The target is a ketosteroid isomerase-like protein from Bacteroidota. The binding site spans a helical stretch, several strands and neighbouring loops, mixing aromatic side chains with charged and polar ones.

Target sequence: MTNKDLILAYFNCYEIGDRNRLQSLLDEDFQFSSPHDPMLTKEDYFRKCWPFHKKASAYHIDTFLEDKNSIFVIYTCTTDNENKFENAEYFQIENAKIKKVRVFYGTLNN

Starting binder, a helical miniprotein of 69 residues: GMTEADRGKLEAARQELLKFNPDDVPLLDRYAEEIERGELPIDKLSDKMPPLAQMTVFRAIHDWELENA

The predicted pose of the binder on its target:
């Protein structure tokens, strides 16, 4: 599985609600951060962030940049009320698992 | 009427919008009136918000629920 395949699987888990698969894609010591959450453990990520899969209908990767084990993605999420928003996410890969995610909120004016 | 839990969730959502999407606070305040009148359930509030604010409101209410469960 390529690093790109791993990142695509990550977003697909949100699209289809596959919690078990998402857990398998994330490293045991997974760390998450975003403007809302300065630092979450894997357990807190699933408690606080994962529920958003209920609102996320589709993800479209607009930009994918990879250098070694660092991946930067810009994507558009379509929500269940057909709204769209754009975010950037940084992924760090270790041992074929996602070790770290950092989320940067975007804006969609109109 | 609005329950104590709904009031807490609404206040949490308002505070997060002030931080991340302040231009959308007047819209939230308008929907808060509908919630108080029983015309809009609190769990549908995020669906009424513009795209960027929808995530903010959803997370604020969910985080409140985790802290008060």
């Amino acid at each position: 599985m390529t690093n790109k395949d791993l990142i695509l699987a990550y977003f697909n888990c949100y699209e289809i609600g596959d919690r078990n698969r998402l857990q398998s894609l994330l490293d045991e010591d997974f760390q998450f951060s975003s403007p809302h959450d300065p630092m979450l453990t894997k357990e807190d990520y699933f408690r606080k962030c994962w529920p958003f899969h209920k609102k996320a209908s589709a993800y479209h990767i607009d930009t994918f940049l990879e250098d070694k084990n660092s991946i930067f993605v810009i994507y558009t999420c379509t929500t269940d009320n057909e709204n769209k928003f754009e975010n950037a996410e940084y992924f760090q890969i270790e041992n074929a698992k996602i070790k770290k995610v950092r989320v940067f909120y975007g804006t969609l004016n109109n | 009427g609005m329950t104590e839990a709904d009031r807490g969730k609404l206040e949490a959502a308002r505070q997060e919008l002030l931080k991340f999407n302040p231009d959308d606070v007047p819209l939230l305040d308008r929907y808060a009136e509908e919630i108080e009148r029983g015309e809009l359930p609190i769990d549908k509030l995020s669906d009424k918000m513009p795209p960027l604010a929808q995530m903010t409101v959803f997370r604020a209410i969910h985080d409140w629920e985790l802290e008060n469960a």

All structures and outcomes here are computed predictions, plausible but untested by experiment. Every substitution is in the binder, and each mutant is compared with the template, the best design so far.

Q: Binder Pro50 grazes target Asn83, while binder Arg59 forms a salt bridge with target Asp37, packs against Lys48 and hydrogen-bonds to its backbone. Is the Pro50→Ser, Arg59→Asp mutant predicted to be the better binder?

A: No, predicted worse, with no reliable bound arrangement. Aspartate probably repels target Asp37, though the proline substitution may contribute.

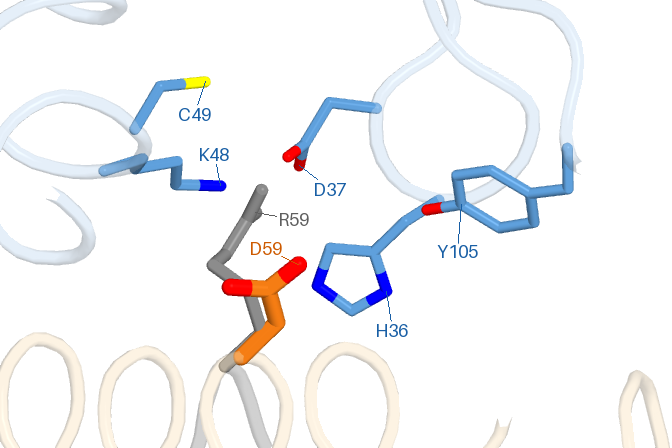
Arg59→Asp near target Asp37 and Lys48, with the old side chain gray, the new one orange and target residues blue. Here and below, any dashes link polar atoms that lie close in one sampled model; some don't hold up in repeat predictions, and the text doesn't count them.

Q: Binder Thr56 only brushes target His36. Weaker or stronger: the binder with Thr56→Gln?

A: Neither; predicted binding is about the same, so the template stays. The glutamine skims target Tyr105, and binder Glu16 and Arg59 gain contacts with target His36, apparently to little benefit.

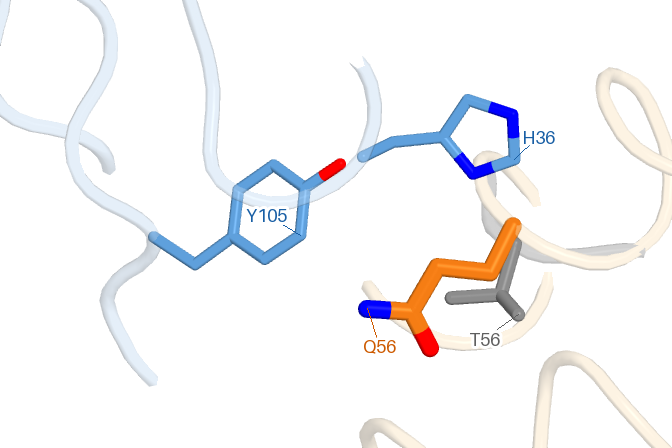
Thr56→Gln with target His36 and Tyr105.

Q: Binder Phe20 rests on target Pro35 and His36, and binder Phe58 on target Pro51, Phe52 and Lys55. Is Phe20→Trp with Phe58→Gln something I'd regret ordering?

A: Probably; predicted binding gets worse, and the binder's placement becomes uncertain. Glutamine may cover the nonpolar patch poorly, or tryptophan may crowd the target loop.

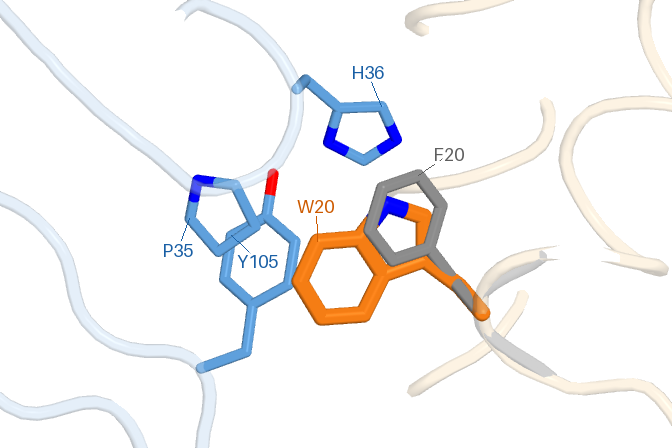
Phe20→Trp laid onto the template's pose, beside target Pro35 and His36.

Q: Binder His62 hydrogen-bonds to the backbone of target Arg47 and lies against target Pro51. Does His62→Phe raise, lower or preserve binding?

A: It lowers predicted binding, and no convincing complex emerges. Phenylalanine keeps a ring but cannot make the hydrogen bond, suggesting that polarity or compactness matters here.

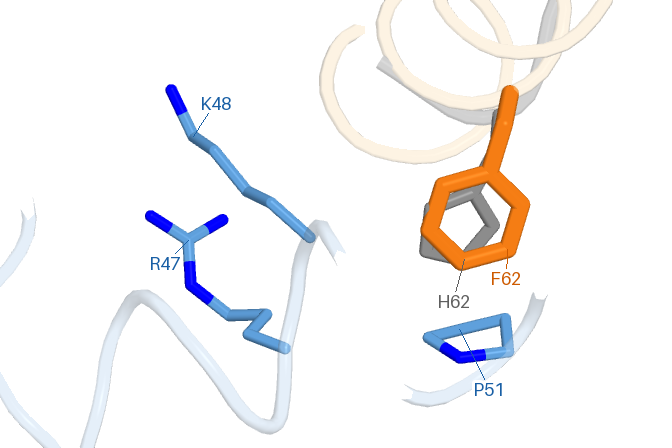
His62→Phe with target Arg47, Lys48 and Pro51.

Q: Binder Phe58 covers target Pro51 and Phe52, and binder Arg59 pairs with target Asp37. Is the Phe58→Ile, Arg59→His mutant predicted to bind better?

A: No, predicted worse, with its contacts unresolved. Isoleucine lacks the broad ring, and histidine is shorter than arginine and mostly uncharged; either could be responsible.

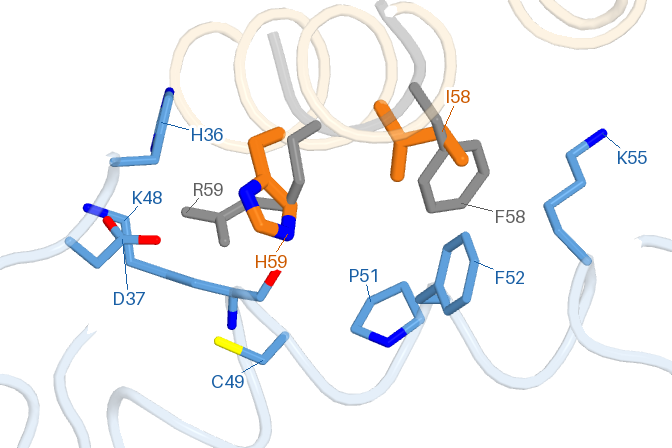
Phe58→Ile and Arg59→His with target Asp37, Lys48, Pro51 and Phe52.

Q: Binder Asp47 forms a salt bridge with target Lys55, sits near the like-charged Asp80 and hydrogen-bonds through its backbone to target Asn81. Weaker or stronger: the binder with Asp47→Gly?

A: Weaker, by prediction, and not reliably docked. Losing the salt bridge and loosening the helix probably outweigh any relief from repulsion.

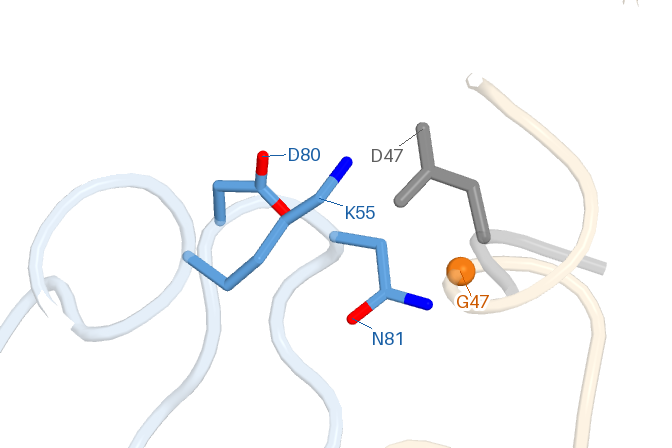
Asp47→Gly with target Lys55, Asp80 and Asn81.

Q: Binder Phe58 lies over target Pro51 and Phe52, and binder Leu66 against target Arg47 and Lys48. Would I regret ordering Phe58→Met with Leu66→Ile?

A: Probably; binding is expected to worsen, and the fit is uncertain. Both side chains remain hydrophobic, so shape seems to matter at one or both positions.

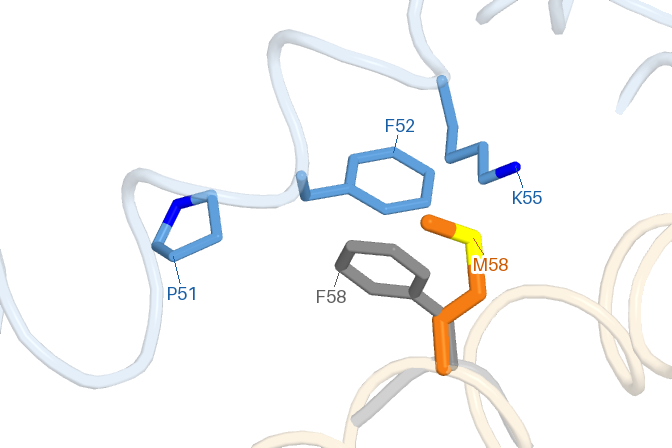
Phe58→Met laid onto the template's pose, beside target Pro51, Phe52 and Lys55.

Q: Binder Gln54 touches and hydrogen-bonds to target Thr79, while binder Phe58 meets the target's helical patch. Does Gln54→Asp with Phe58→Ile raise, lower or preserve binding?

A: It lowers computed binding, leaving no dependable complex. Aspartate may bring unwelcome charge near target Asp80, but the missing ring could also explain the result.

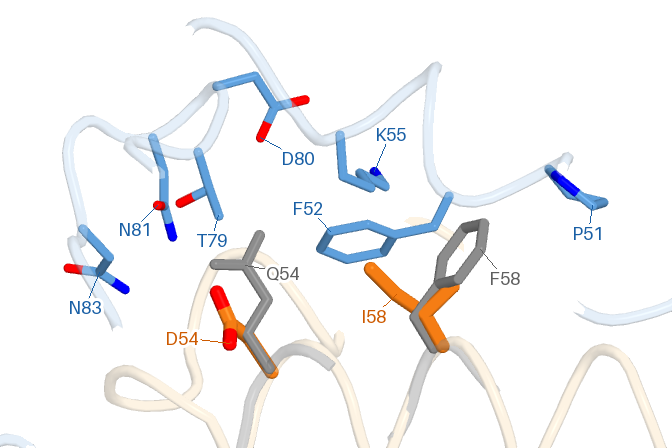
Gln54→Asp and Phe58→Ile laid onto the template's pose, near target Phe52, Thr79 and Asp80.

Q: Binder Met55 nestles among target Phe52, Phe85 and Tyr105. Is the Met55→Tyr mutant predicted to be the better binder?

A: Yes, predicted better, and it becomes the template. The tyrosine packs against target His36 and Phe52. A rigid ring may suit these aromatic neighbours better than flexible methionine does.

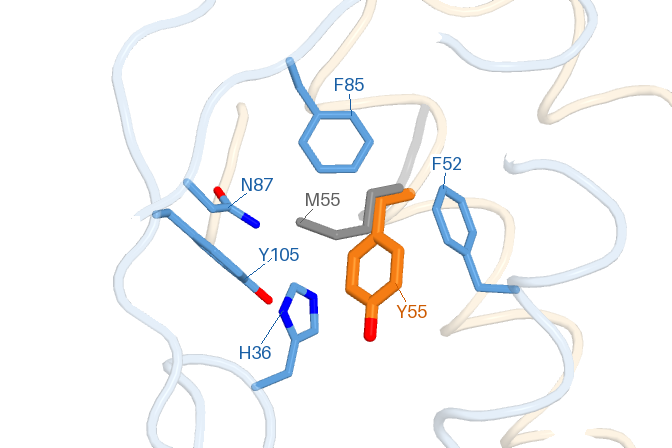
Met55→Tyr with target His36, Phe52, Phe85 and Tyr105.

Q: Binder Asp47 and Arg59 form salt bridges with target Lys55 and Asp37, respectively. Weaker or stronger: the binder with Asp47→His and Arg59→His?

A: Much weaker in the prediction, with no settled placement. Largely neutral histidines probably sustain neither charge pair.

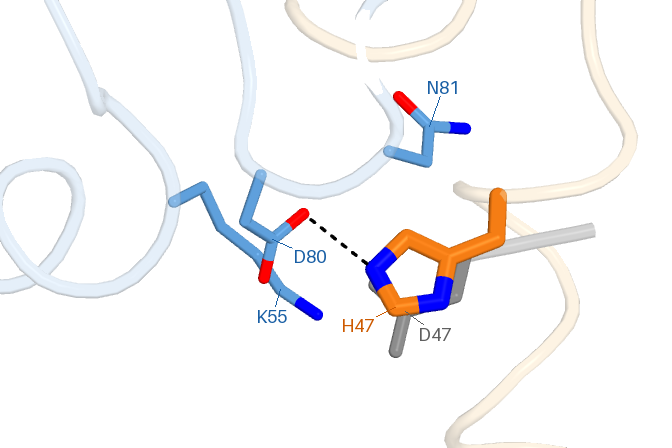
Asp47→His with target Lys55, Asp80 and Asn81.

Q: Binder Tyr55 contacts target His36 and Phe52, and binder Phe58 contacts target Pro51, Phe52 and Lys55. Is Tyr55→His with Phe58→Glu an order I'd regret?

A: Probably; predicted binding gets far worse, and the interface is undefined. Glutamate could in principle pair with target Lys55, but the two more polar side chains likely sacrifice packing around target Phe52.

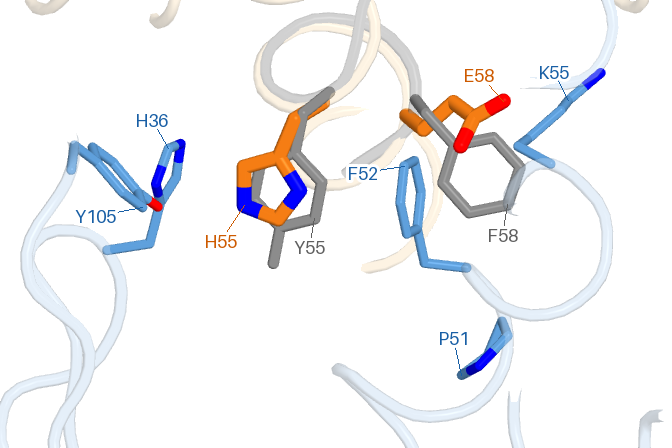
Tyr55→His and Phe58→Glu laid onto the template's pose, near target His36, Phe52 and Lys55.

Q: Binder Pro51 sits against target Asn83, Lys84 and Leu108, and binder Phe58 against the helical patch. Does Pro51→Val with Phe58→Ile raise, lower or preserve binding?

A: It lowers predicted binding, with no trustworthy docking. Proline may help shape the start of the binder's fourth helix, but its role cannot be separated from the loss of phenylalanine.

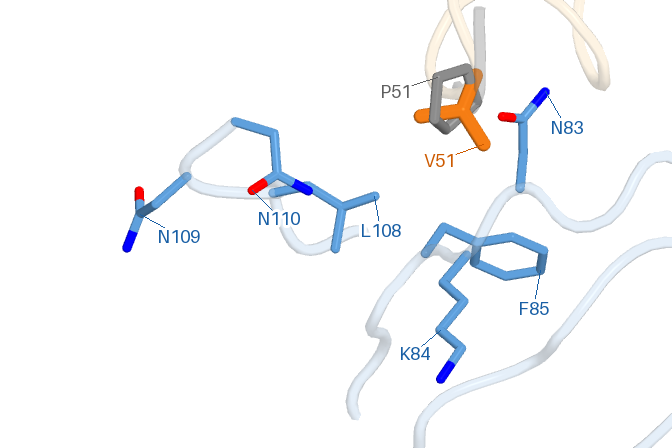
Pro51→Val with target Asn83, Lys84 and Leu108.

Q: Binder Met49 hydrogen-bonds through its backbone to target Asn83, and binder Phe58 covers target Pro51 and Phe52. Is the Met49→Leu, Phe58→Val mutant predicted to bind better?

A: No, predicted far worse, with its position unclear. Leucine offers the same backbone, so the small valine is the likelier culprit, though neither is tested alone.

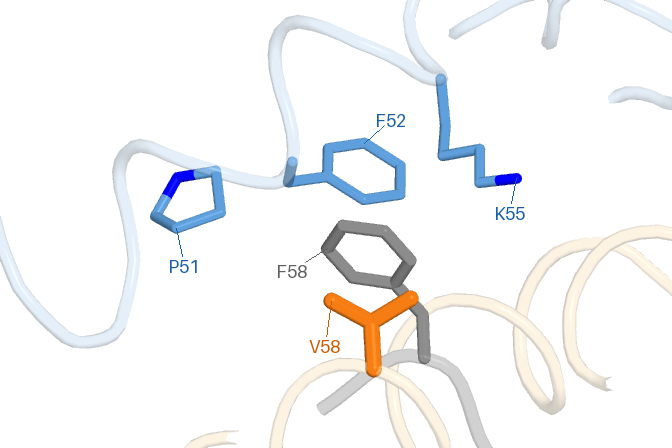
Phe58→Val with target Pro51, Phe52 and Lys55.

Q: Binder Arg59 links target Asp37 and the backbone of target Lys48. Weaker or stronger: the binder with Arg59→Trp?

A: Far weaker, as modelled, and without a credible bound structure. This single substitution suggests that aromatic bulk cannot replace arginine's charge and hydrogen bonding.

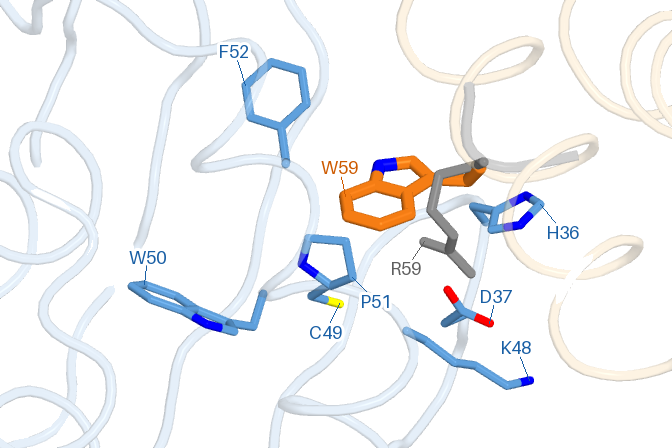
Arg59→Trp with target His36, Asp37 and Lys48.

Q: Binder Lys44 has no consistent target contact, while binder His62 meets target Pro51 and the Arg47 backbone. Would I regret ordering Lys44→Arg with His62→Asn?

A: No, it improves predicted binding, and both substitutions enter the template. Binder Arg44 still makes no steady contact. The asparagine rests on target Pro51 without histidine's hydrogen bond, and binder Leu52 loses its packing against target Leu108. These contacts do not explain the gain.

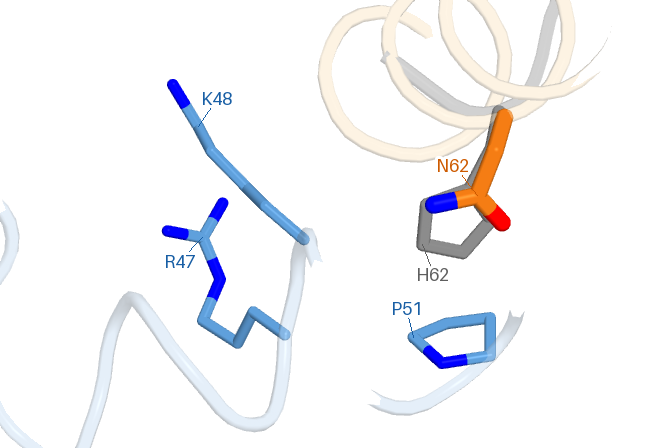
His62→Asn with target Arg47, Lys48 and Pro51.

Q: Binder Leu52 and Thr56 make only glancing contact with target Thr107 and His36, respectively. Does Leu52→Arg with Thr56→Leu raise, lower or preserve binding?

A: It lowers predicted binding sharply. The arginine lies against target Asn109, the new leucine just brushes target His36, and binder Pro51 gains packing with target Phe85. Nothing here clearly accounts for so large a drop.

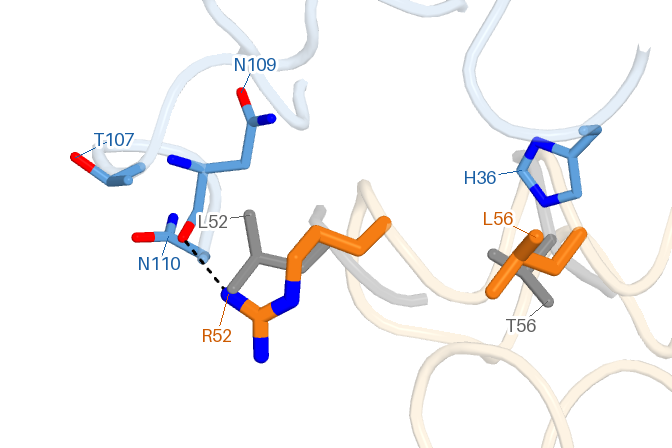
Leu52→Arg and Thr56→Leu with target His36, Thr107 and Asn109.

Q: In the template, binder Leu52 still grazes target Thr107. Is Leu52→Arg alone predicted to give the better binder?

A: No, predicted worse. The arginine makes a backbone-to-backbone hydrogen bond with target Asn109 and rests on Asn110. Binder Met49 and Gln54 lose their hydrogen bonds to target Asn83 and Thr79, probably a poor trade for contacts at the target's tail.

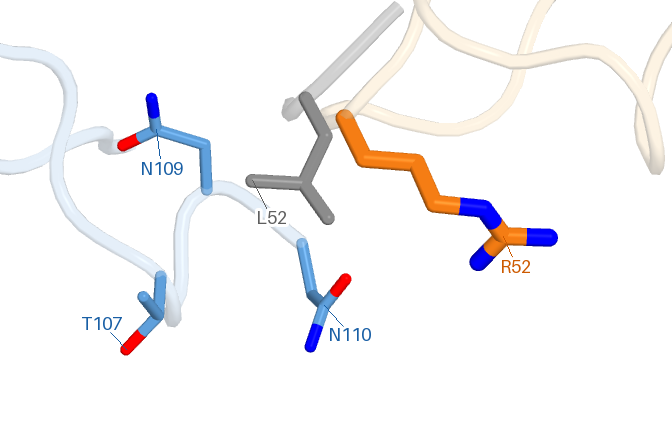
Leu52→Arg with target Thr107, Asn109 and Asn110.

Q: Binder Leu52 skims target Thr107, while binder Gln54 packs against target Thr79 and hydrogen-bonds to it and Asn83. Weaker or stronger: the binder with Leu52→Arg and Gln54→Gly?

A: Far stronger, by prediction, and both substitutions are kept. The arginine now packs against target Phe85 and Tyr105 and hydrogen-bonds to Asn87 and the backbones of Glu86 and Gly106. The glycine makes no lasting contact, and binder Thr56 gains a hydrogen bond to target His36. Since the arginine alone fares worse, removing the glutamine side chain may let the helix settle where arginine can reach these partners. Glycine alone is untested.

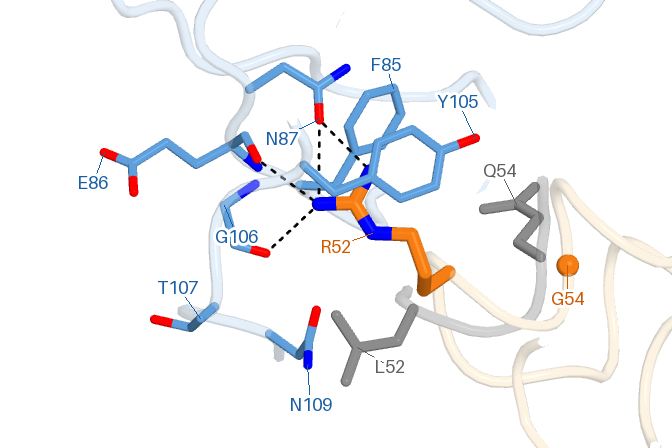
Leu52→Arg and Gln54→Gly with target Phe85, Glu86, Asn87, Tyr105 and Gly106.

This last mutant is the best design overall, predicted to bind far better than the start. It carries Lys44→Arg, Leu52→Arg, Gln54→Gly, Met55→Tyr and His62→Asn, and its Asn62 now hydrogen-bonds to the backbone of target Arg47.

Final sequence: GMTEADRGKLEAARQELLKFNPDDVPLLDRYAEEIERGELPIDRLSDKMPPRAGYTVFRAINDWELENA

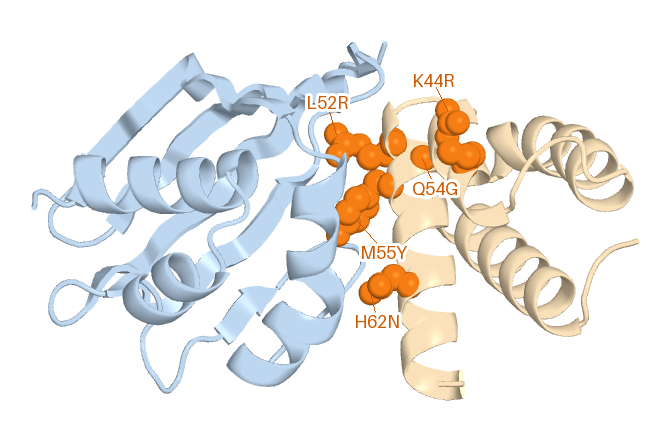
The final complex, with the target pale blue, the binder pale orange and side chains that differ from the start as orange spheres.

The predictions favor an interface carried mainly by the binder's fourth helix. At its centre, they favor aromatic rings, binder Tyr55 and Phe58, around target Phe52. Beside these, binder Arg59 supplies positive charge for target Asp37, and binder Arg52, when accompanied by Gly54, both packs and hydrogen-bonds along the target's strands. A compact polar side chain seems to suit binder position 62. At the edges, binder Asp47 pairs with target Lys55, while binder Phe20, Pro51 and Leu66 add nonpolar packing.

The predictions argue against breaking either salt bridge, putting phenylalanine at binder position 62, or introducing Arg52 while Gln54 remains. Every mutant that replaces binder Phe58 also fares worse, although each carries a second substitution, so keeping that ring is the safer choice.